# Mutating a Minibinder Against a Maleae S-Protein Homolog

The starting design is a helical minibinder of 86 residues, modelled lying against the strands and neighbouring loops of its target, an S-protein homolog from Maleae. Every structure here is computed rather than measured, so read each effect on binding as a prediction.

Target sequence: MKGTILRQFSYSLLLLVFSICPSTSDIFPGKKHFVRVVNDLEAKRLDVHCYSADDVIDRTLSTKGEQLEFEFRSVVNTYWNCSMNSVVGHVEIEAYISEDPLIDECGGVHCIWNAREDGIYLYRIKHSDYVKKYDWIPKPLRVRSIKRNVRP

Starting design: NLELQMLIAQLIALRPVRYASRREPRKLFRARQKLIKAGKIGSEEYASYDHQIGEKKAEQEELLKQKKSLLAQYEEAQEEAKRQQQ

Predicted starting complex, target first:
């Protein structure tokens, strides 16, 4: 809430507008943006759970090449996080953040994430390449005798 | 309508609380990510951030339930007001 006179003015305008309409999308529809999550694991299932302040999307991507793509209207405070689970591990990523350097890195209206065996990669549209952004967190082994040689 | 005005006031009061609850998990998330990149997944610091992130996500989910409940009450009150005007 603290900020410059410009930020204070912006919050006042938003609060006034919100007093008439409970839904942000009715007043500031925003530009369409997309998040895509691609299962790039060899013969492994990928469970995807994406959420924003207002929405939750769950999808199982059973085989390599399957994908989840969803659209949303992006406004000043729009975000999407995605958690992913597979036999290779678990990870949570910041899949979209409005007004964040991530959006410039995506390079278009799509932020495209590939889950690979060694981590989660962002496809950079303007560079036509992939950059690894996240490592998998390995699942702890359930067999007690193995725990001493494998990190959880 | 007084009921509608009160529900709108509650929705407005909830907005800054929900916004702040979103911002705090981001800081914790990024701190946890730094520990992951440093190879410190087994550390006490990692476990502390991971726990706090979970608590903040549960808090965020509860605030979303409150918003949905208030919106449902607002929609019901709106429909009732329309029926009374007919």
């Amino acid at each position: 809430m603290k900020g410059t006179i410009l930020r204070q003015f912006s919050y006042s305008l938003l609060l006034l507008v919100f007093s008439i309409c409970p839904s942000t999308s009715d007043i500031f529809p925003g530009k369409k943006h997309f998040v895509r999550v691609v299962n790039d694991l060899e013969a492994k299932r990928l469970d995807v759970h994406c959420y924003s302040a207002d929405d939750v999307i769950d999808r199982t991507l059973s085989t390599k090449g399957e994908q989840l793509e969803f659209e949303f209207r992006s406004v000043v405070n729009t975000y999407w996080n995605c958690s992913m689970n597979s036999v290779v591990g678990h990870v949570e990523i910041e899949a979209y953040i409005s007004e964040d350097p991530l959006i410039d890195e995506c390079g278009g209206v799509h932020c495209i994430w590939n889950a690979r065996e060694d981590g989660i990669y962002l496809y950079r549209i303007k560079h036509s390449d992939y950059v690894k952004k996240y490592d998998w967190i390995p699942k702890p082994l359930r067999v007690r005798s193995i725990k001493r040689n494998v990190r959880p | 309508n007084l009921e509608l005005q009160m529900l709108i006031a509650q929705l407005i009061a909830l907005r800054p609380v929900r916004y702040a609850s979103r911002r705090e998990p981001r800081k914790l998330f990024r701190a946890r990510q730094k520990l992951i990149k440093a190879g410190k997944i087994g550390s006490e610091e990692y476990a502390s951030y991971d726990h706090q992130i979970g608590e903040k996500k549960a808090e965020q989910e509860e605030l979303l339930k409150q918003k949905k409940s208030l919106l449902a009450q607002y929609e019901e009150a709106q429909e009732e007001a329309k029926r009374q005007q007919q």

On the binder's first helix, F29 rests against target E92, I93, E94 and Y134. Around it, basic side chains form salt bridges with the target's acids: R18 with D54, R30 with E94 and D100, and R32 with E92. From the second helix, K57 pairs with target E92 and K67 with target D54, while I41, in a binder loop, leans on target I137.

All mutations are in the binder. Each mutant is made from, and compared with, the best design so far, called the parent sequence.

## F29H

What happens when histidine replaces this first-helix phenylalanine?

F29H is far inferior by the score, and the parent sequence stays. F29 lies against target E92, I93, E94 and Y134, whereas the mutant cannot be placed reliably on the target. A smaller, more polar ring probably covers this strand surface less well.

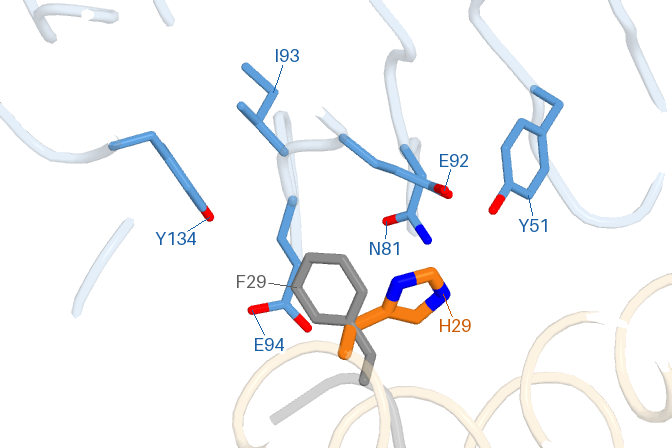
Close-up of F29H near target Y51, N81, E92, I93, E94 and Y134, with the old side chain gray, the new one orange and target residues blue. In every panel, a dashed line is a polar contact in that particular model; some don't hold up in repeat predictions, and the text doesn't count them.

## R15V+Y74F

How does the design fare with valine in the first helix and phenylalanine in the second?

The modelled interface improves, and R15V+Y74F becomes the parent sequence. Position 15 exchanges packing against target F18 for packing against S19, while position 74 has no consistent partner before or after. A compact, uncharged side chain may suit this largely hydrophobic stretch of the target, but neither mutation can be credited separately.

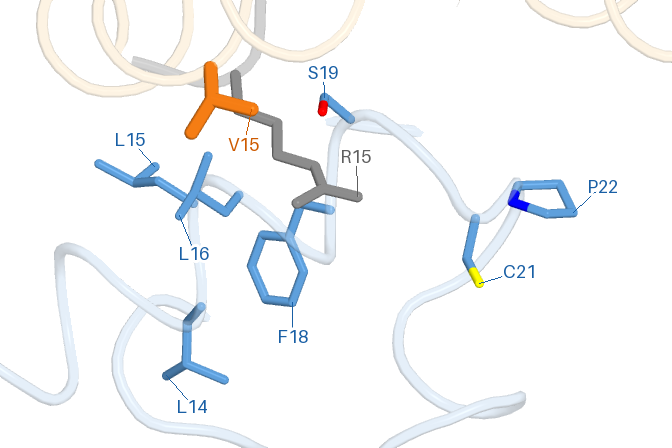
R15V is shown with target residues including L15, L16, F18 and S19.

## R22Q

What follows when this first-helix arginine becomes a neutral glutamine?

R22Q is superior by the score and is carried forward. Both side chains sit against target A53 and Y79, so the contacts do not explain the gain. Since neither partner is acidic, the site may have little use for a positive charge.

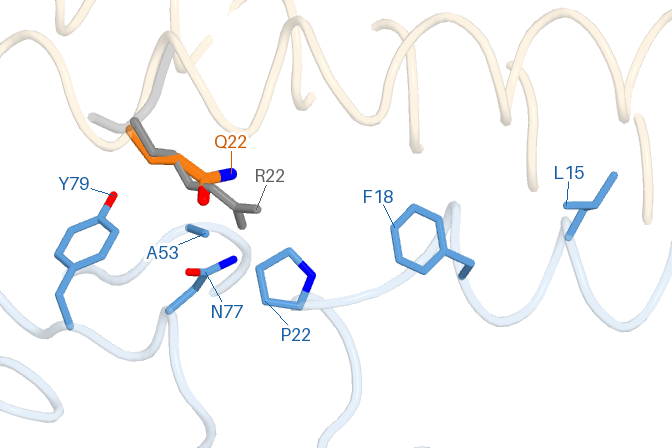
R22Q appears among target residues including A53, N77 and Y79.

## R18K+Y46K

What does placing a lysine in each helix do?

With R18K+Y46K the modelled interface deteriorates sharply, and the pair is dropped. In the parent sequence, R18 hydrogen-bonds to the backbone of target A53 and pairs with D54, while binder Y46 grazes target I137. The mutant has no dependable binding arrangement. Lysine keeps arginine's charge but may not reproduce its hydrogen-bonding geometry, although Y46K could also be responsible.

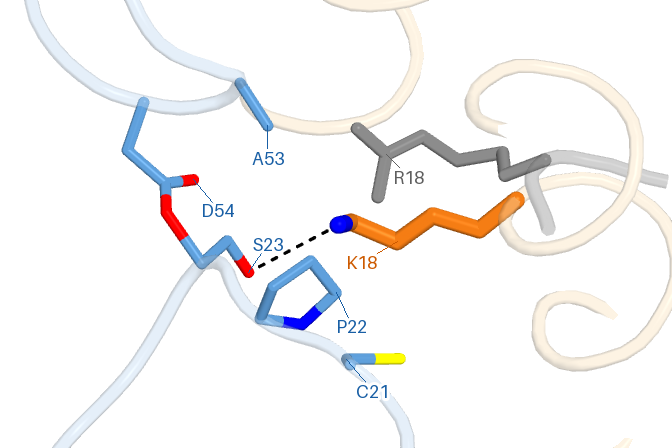
Close-up of R18K with target C21, P22, S23, A53 and D54.

## E3R+P25F

How does the first helix respond to a charge reversal and phenylalanine in place of proline?

E3R+P25F is far superior by the score, and both mutations join the parent sequence. Position 3 has no regular target contact in either form. P25 had none either, but F25 brushes target Y51 and N81, and the binder shifts. Such light contact hardly explains so large a gain. Removing proline may regularize the helix, and added positive charge may suit the acidic site, but neither effect is isolated.

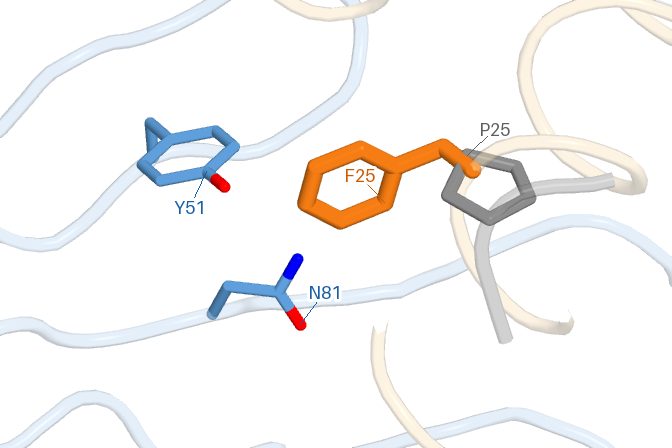
P25F is shown beside target Y51 and N81.

## K67A

What comes of trimming this second-helix lysine to alanine?

The modelled interface deteriorates with K67A, so lysine is kept. The salt bridge to target D54 disappears, alanine finds no other partner, and the binder moves. Because this mutation stands alone, it suggests that the charge pair helps hold the second helix against the target loop.

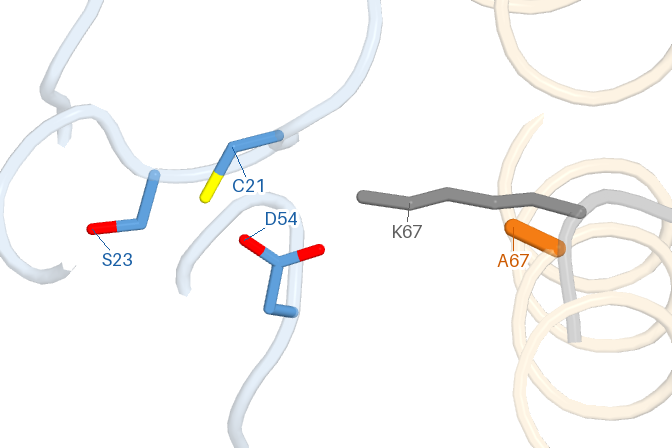
K67A appears with target C21, S23 and D54.

## E61V+K68D

How does the second helix take the removal of one charge and the reversal of another?

E61V+K68D is about level by the score and is not adopted. Neither position engages the target consistently, before or after, which may explain the tolerance. The binder repositions and its I8 meets target L16, without a clear benefit.

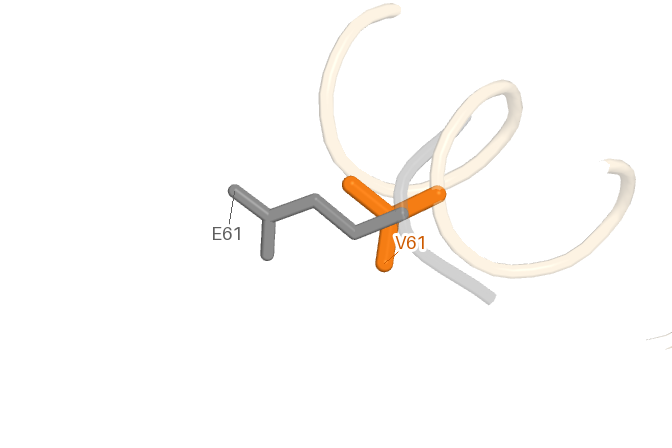
Close-up of E61V, with no target residue near enough to be drawn.

## F29Y+K67R

What is the effect of adding a hydroxyl at position 29 and exchanging lysine for arginine at 67?

F29Y+K67R proves far inferior by the score, leaving the parent sequence in place. F29 had covered target E92, I93 and E94, and K67 had paired with target D54, but the mutant's placement is too uncertain to assign contacts. Together with F29H, this hints that position 29 tolerates polarity poorly, though K67R may contribute.

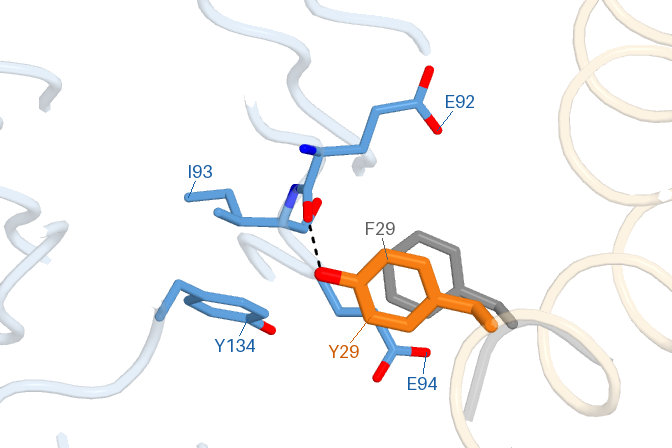
F29Y is shown against target E92, I93, E94 and Y134.

## Q60Y+K67R

What if the same arginine comes with a tyrosine in the second helix?

Under Q60Y+K67R the modelled interface deteriorates greatly, and neither mutation is kept. Q60 only skims target Y79, whereas Y60 presses against target Y51, S52 and A53 and hydrogen-bonds to the S52 backbone. R67 retains the bridge to target D54.

As the binder shifts, its Q22 bonds to the backbone of target N77 and its F25 meets target Y51 and Y79, but its R26 leaves target I97. The bulky ring may push the binder into a poorer position despite the added contacts, but K67R cannot be ruled out.

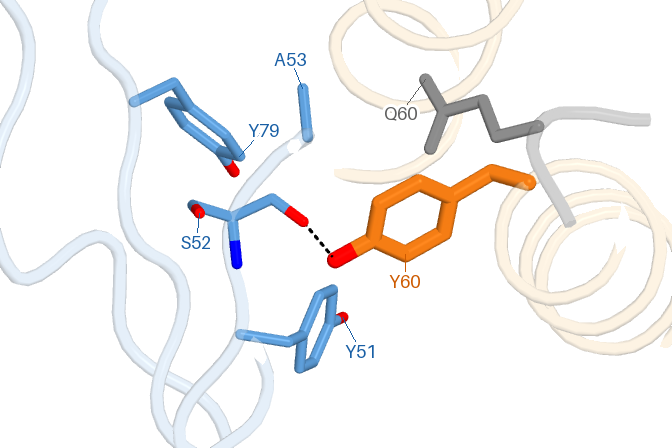
Close-up of Q60Y with target Y51, S52, A53 and Y79.

## R18M+F29D

How do methionine and aspartate serve at these first-helix positions?

By the score, R18M+F29D is far inferior, and it is set aside. M18 touches target A53 but lacks arginine's backbone hydrogen bond and its bridge to target D54. D29 replaces aromatic packing with a negative charge near target E94, which probably repels it.

In the shifted complex, binder R30 stops packing against target E94, and binder R32 loses its bridge to target E92. New contacts with target Y79 and N81 do not compensate. Both mutations plausibly do harm.

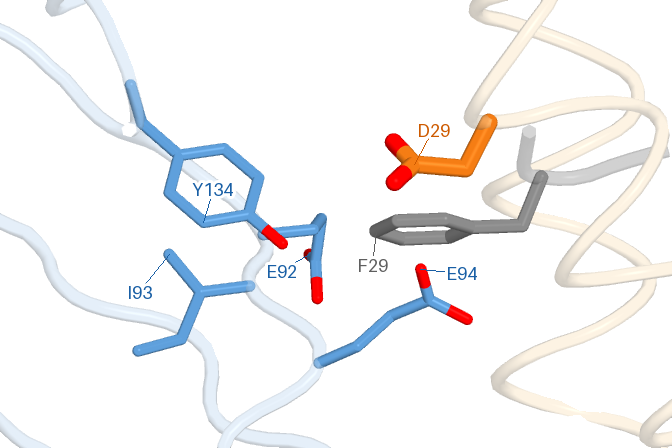
F29D appears beside target E92, I93, E94 and Y134.

## F29I+K37E

What results from a branched aliphatic side chain at 29 and an acid farther along the helix?

The modelled interface deteriorates severely with F29I+K37E, and the parent sequence stands. I29 reaches target E92 and E94 but misses I93, and E37 gives up lysine's faint contact with target K133. The binder moves, gaining contacts with target Y79 and N81 while its K57 parts from target E92. Hydrophobicity alone may not replace a broad, flat ring, though the charge reversal confounds that reading.

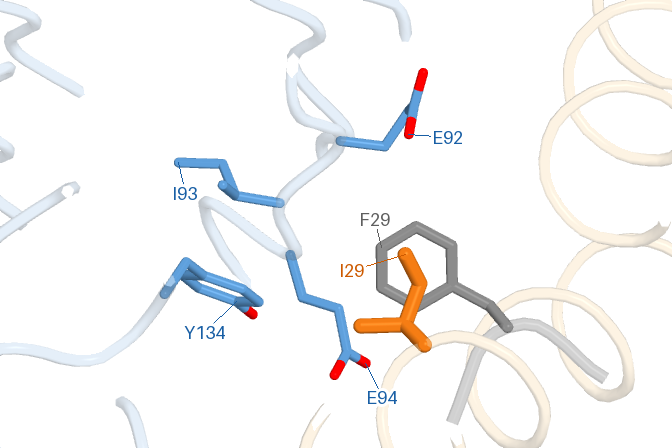
F29I is shown with target E92, I93, E94 and Y134.

## P16A

What happens when this first-helix proline becomes alanine?

P16A leaves the score essentially unchanged and is not carried forward. The binder shifts, but neither residue holds a lasting contact with the target. Removing a helical proline evidently brings no automatic gain.

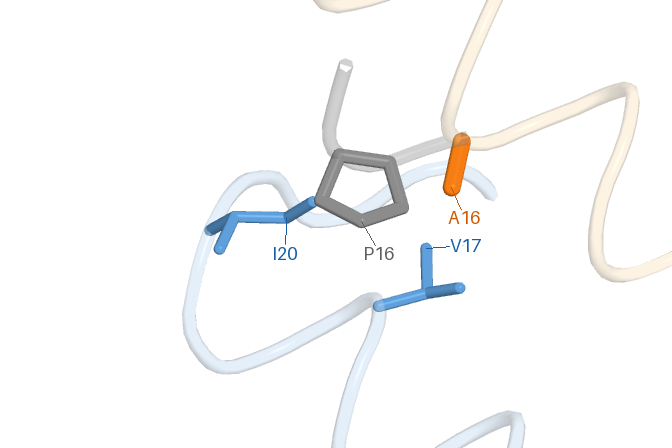
Close-up of P16A near target V17 and I20.

## Y19F+I41T

How does the design respond to one less hydroxyl in the first helix and one more in the loop?

The modelled interface holds about steady with Y19F+I41T, and the parent sequence is retained. F19 loses tyrosine's hydrogen bond to target N77, but still lies against it and also reaches target I20. T41 lets go of target I137. Either the lost contacts matter little or the new packing offsets them.

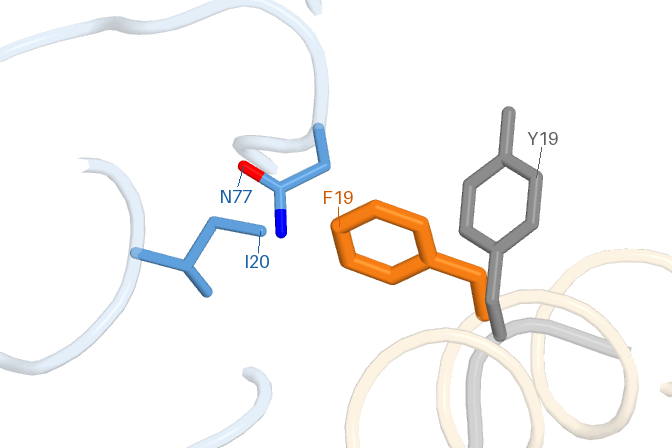
Y19F appears with target I20 and N77.

## R18M+K57R

What follows when the first helix gives up an arginine and the second acquires one?

R18M+K57R is inferior by the score and goes no further. The binder shifts, and M18 has nothing to replace arginine's bonds to target A53 and D54. R57 settles against target Y51 instead of pairing with target E92 as lysine did. Either lost salt bridge could account for the decline.

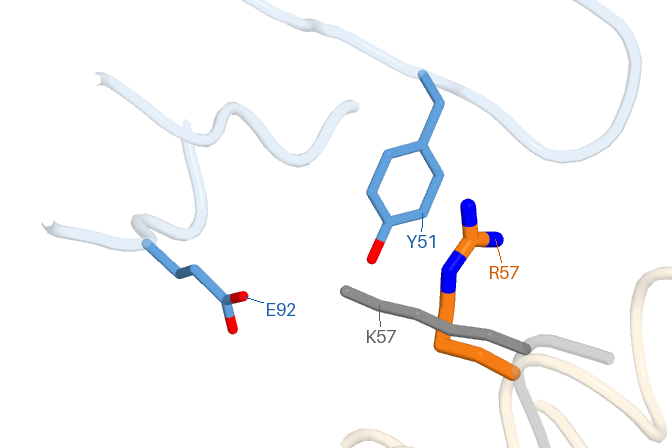
K57R is shown beside target Y51 and E92.

## F25T+R30K

How do threonine and lysine perform on either side of binder F29?

F25T+R30K makes the modelled interface deteriorate steeply, so it is discarded. T25 loses the ring's light touch on target Y51 and N81, and K30 keeps none of arginine's contacts with target E94 and D100. After a shift, binder R26 pairs with target D100 and binder K57 meets target Y51, without rescuing the mutant. Arginine's broad charged group may span the acids better than lysine can, but the missing ring could matter too.

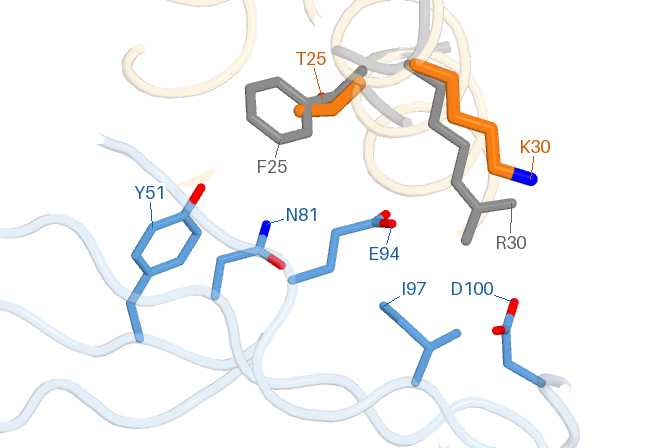
Close-up of F25T+R30K with target Y51, N81, E94, I97 and D100.

## Q60L+K67S

What do leucine and serine bring to the second helix?

Q60L+K67S comes out far inferior by the score, and the parent sequence remains. L60 grazes target Y79 much as glutamine did, while S67 loses the bridge to target D54 and the binder moves. This agrees with K67A, although the contacts do not explain why the drop is larger here.

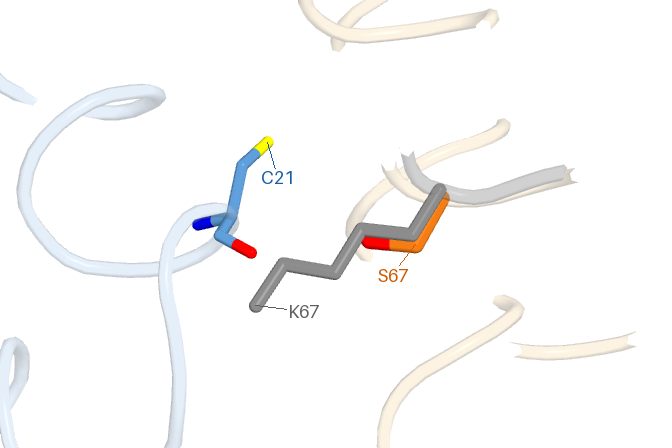
K67S is shown near target C21, with the old binder superimposed on the new pose.

## V15I+Y19Q

What is the result of enlarging the valine and replacing a nearby tyrosine with glutamine?

V15I+Y19Q roughly ties with the parent sequence by the score and is not taken up. V15 has no regular partner in the parent sequence, whereas I15 nestles against target L15 and L16, and the shifted binder also brings its I12 to target L16. Q19 loses tyrosine's hydrogen bond to target N77 and only skims that residue. These first-helix gains and losses may cancel.

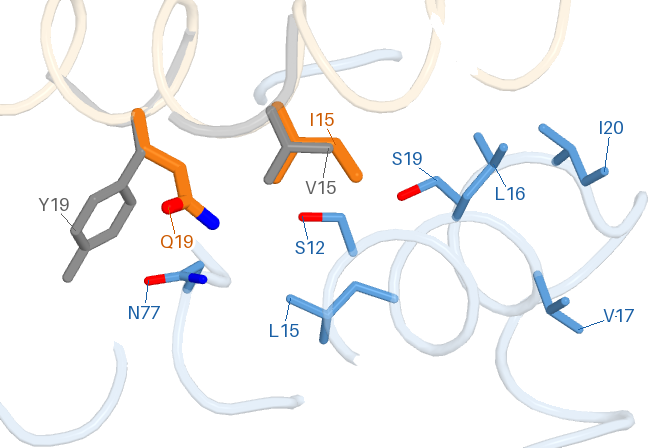
V15I+Y19Q appears among target residues including L15, L16, I20 and N77.

## E3R+R15V+R22Q+P25F+Y74F

The best design overall carries these five mutations. It is far superior to the starting design by the score, and its interface is predicted with confidence.

Final design: NLRLQMLIAQLIALVPVRYASQREFRKLFRARQKLIKAGKIGSEEYASYDHQIGEKKAEQEELLKQKKSLLAQFEEAQEEAKRQQQ

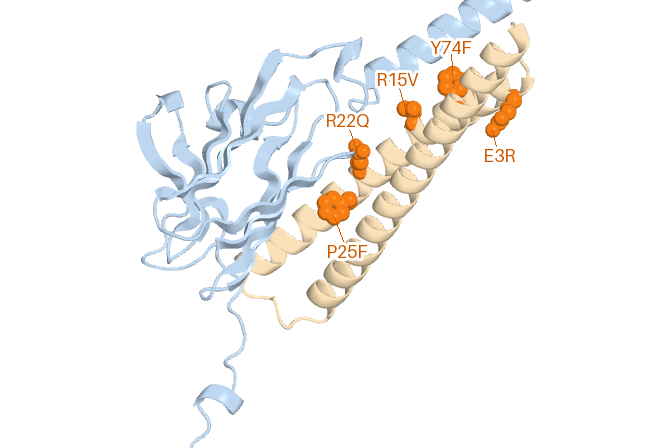
The whole final complex, with the target pale blue, the binder pale orange and the side chains that differ from the start as orange spheres.

## What this target wants from a binder

The predictions favor an aromatic contact surrounded by positive charges. Binder position 29 is best left as phenylalanine, lying across target E92, I93 and E94. Histidine alone causes a large decline, as does every paired mutant carrying tyrosine, aspartate or isoleucine there.

Around that ring, the favored pairings are binder R30 with target E94 and D100, binder R32 and K57 with target E92, and binder R18 and K67 with target D54. Only K67 is tested alone, and R32 is never mutated. Every mutant exchanging arginine and lysine at these positions fares worse, though always with a second mutation, so equal charge should not be assumed to mean equal predicted binding.

The models also prefer neutral glutamine to arginine at binder position 22, beside target Y79. Phenylalanine at 25 is favored together with E3R, and valine at 15 together with Y74F. Binder positions 16, 19, 41, 61 and 68 appear tolerant of the substitutions tried.

The predictions argue against polar or acidic residues at 29, shortening the basic side chains that reach the target's acids, and judging a mutant by its added contacts alone.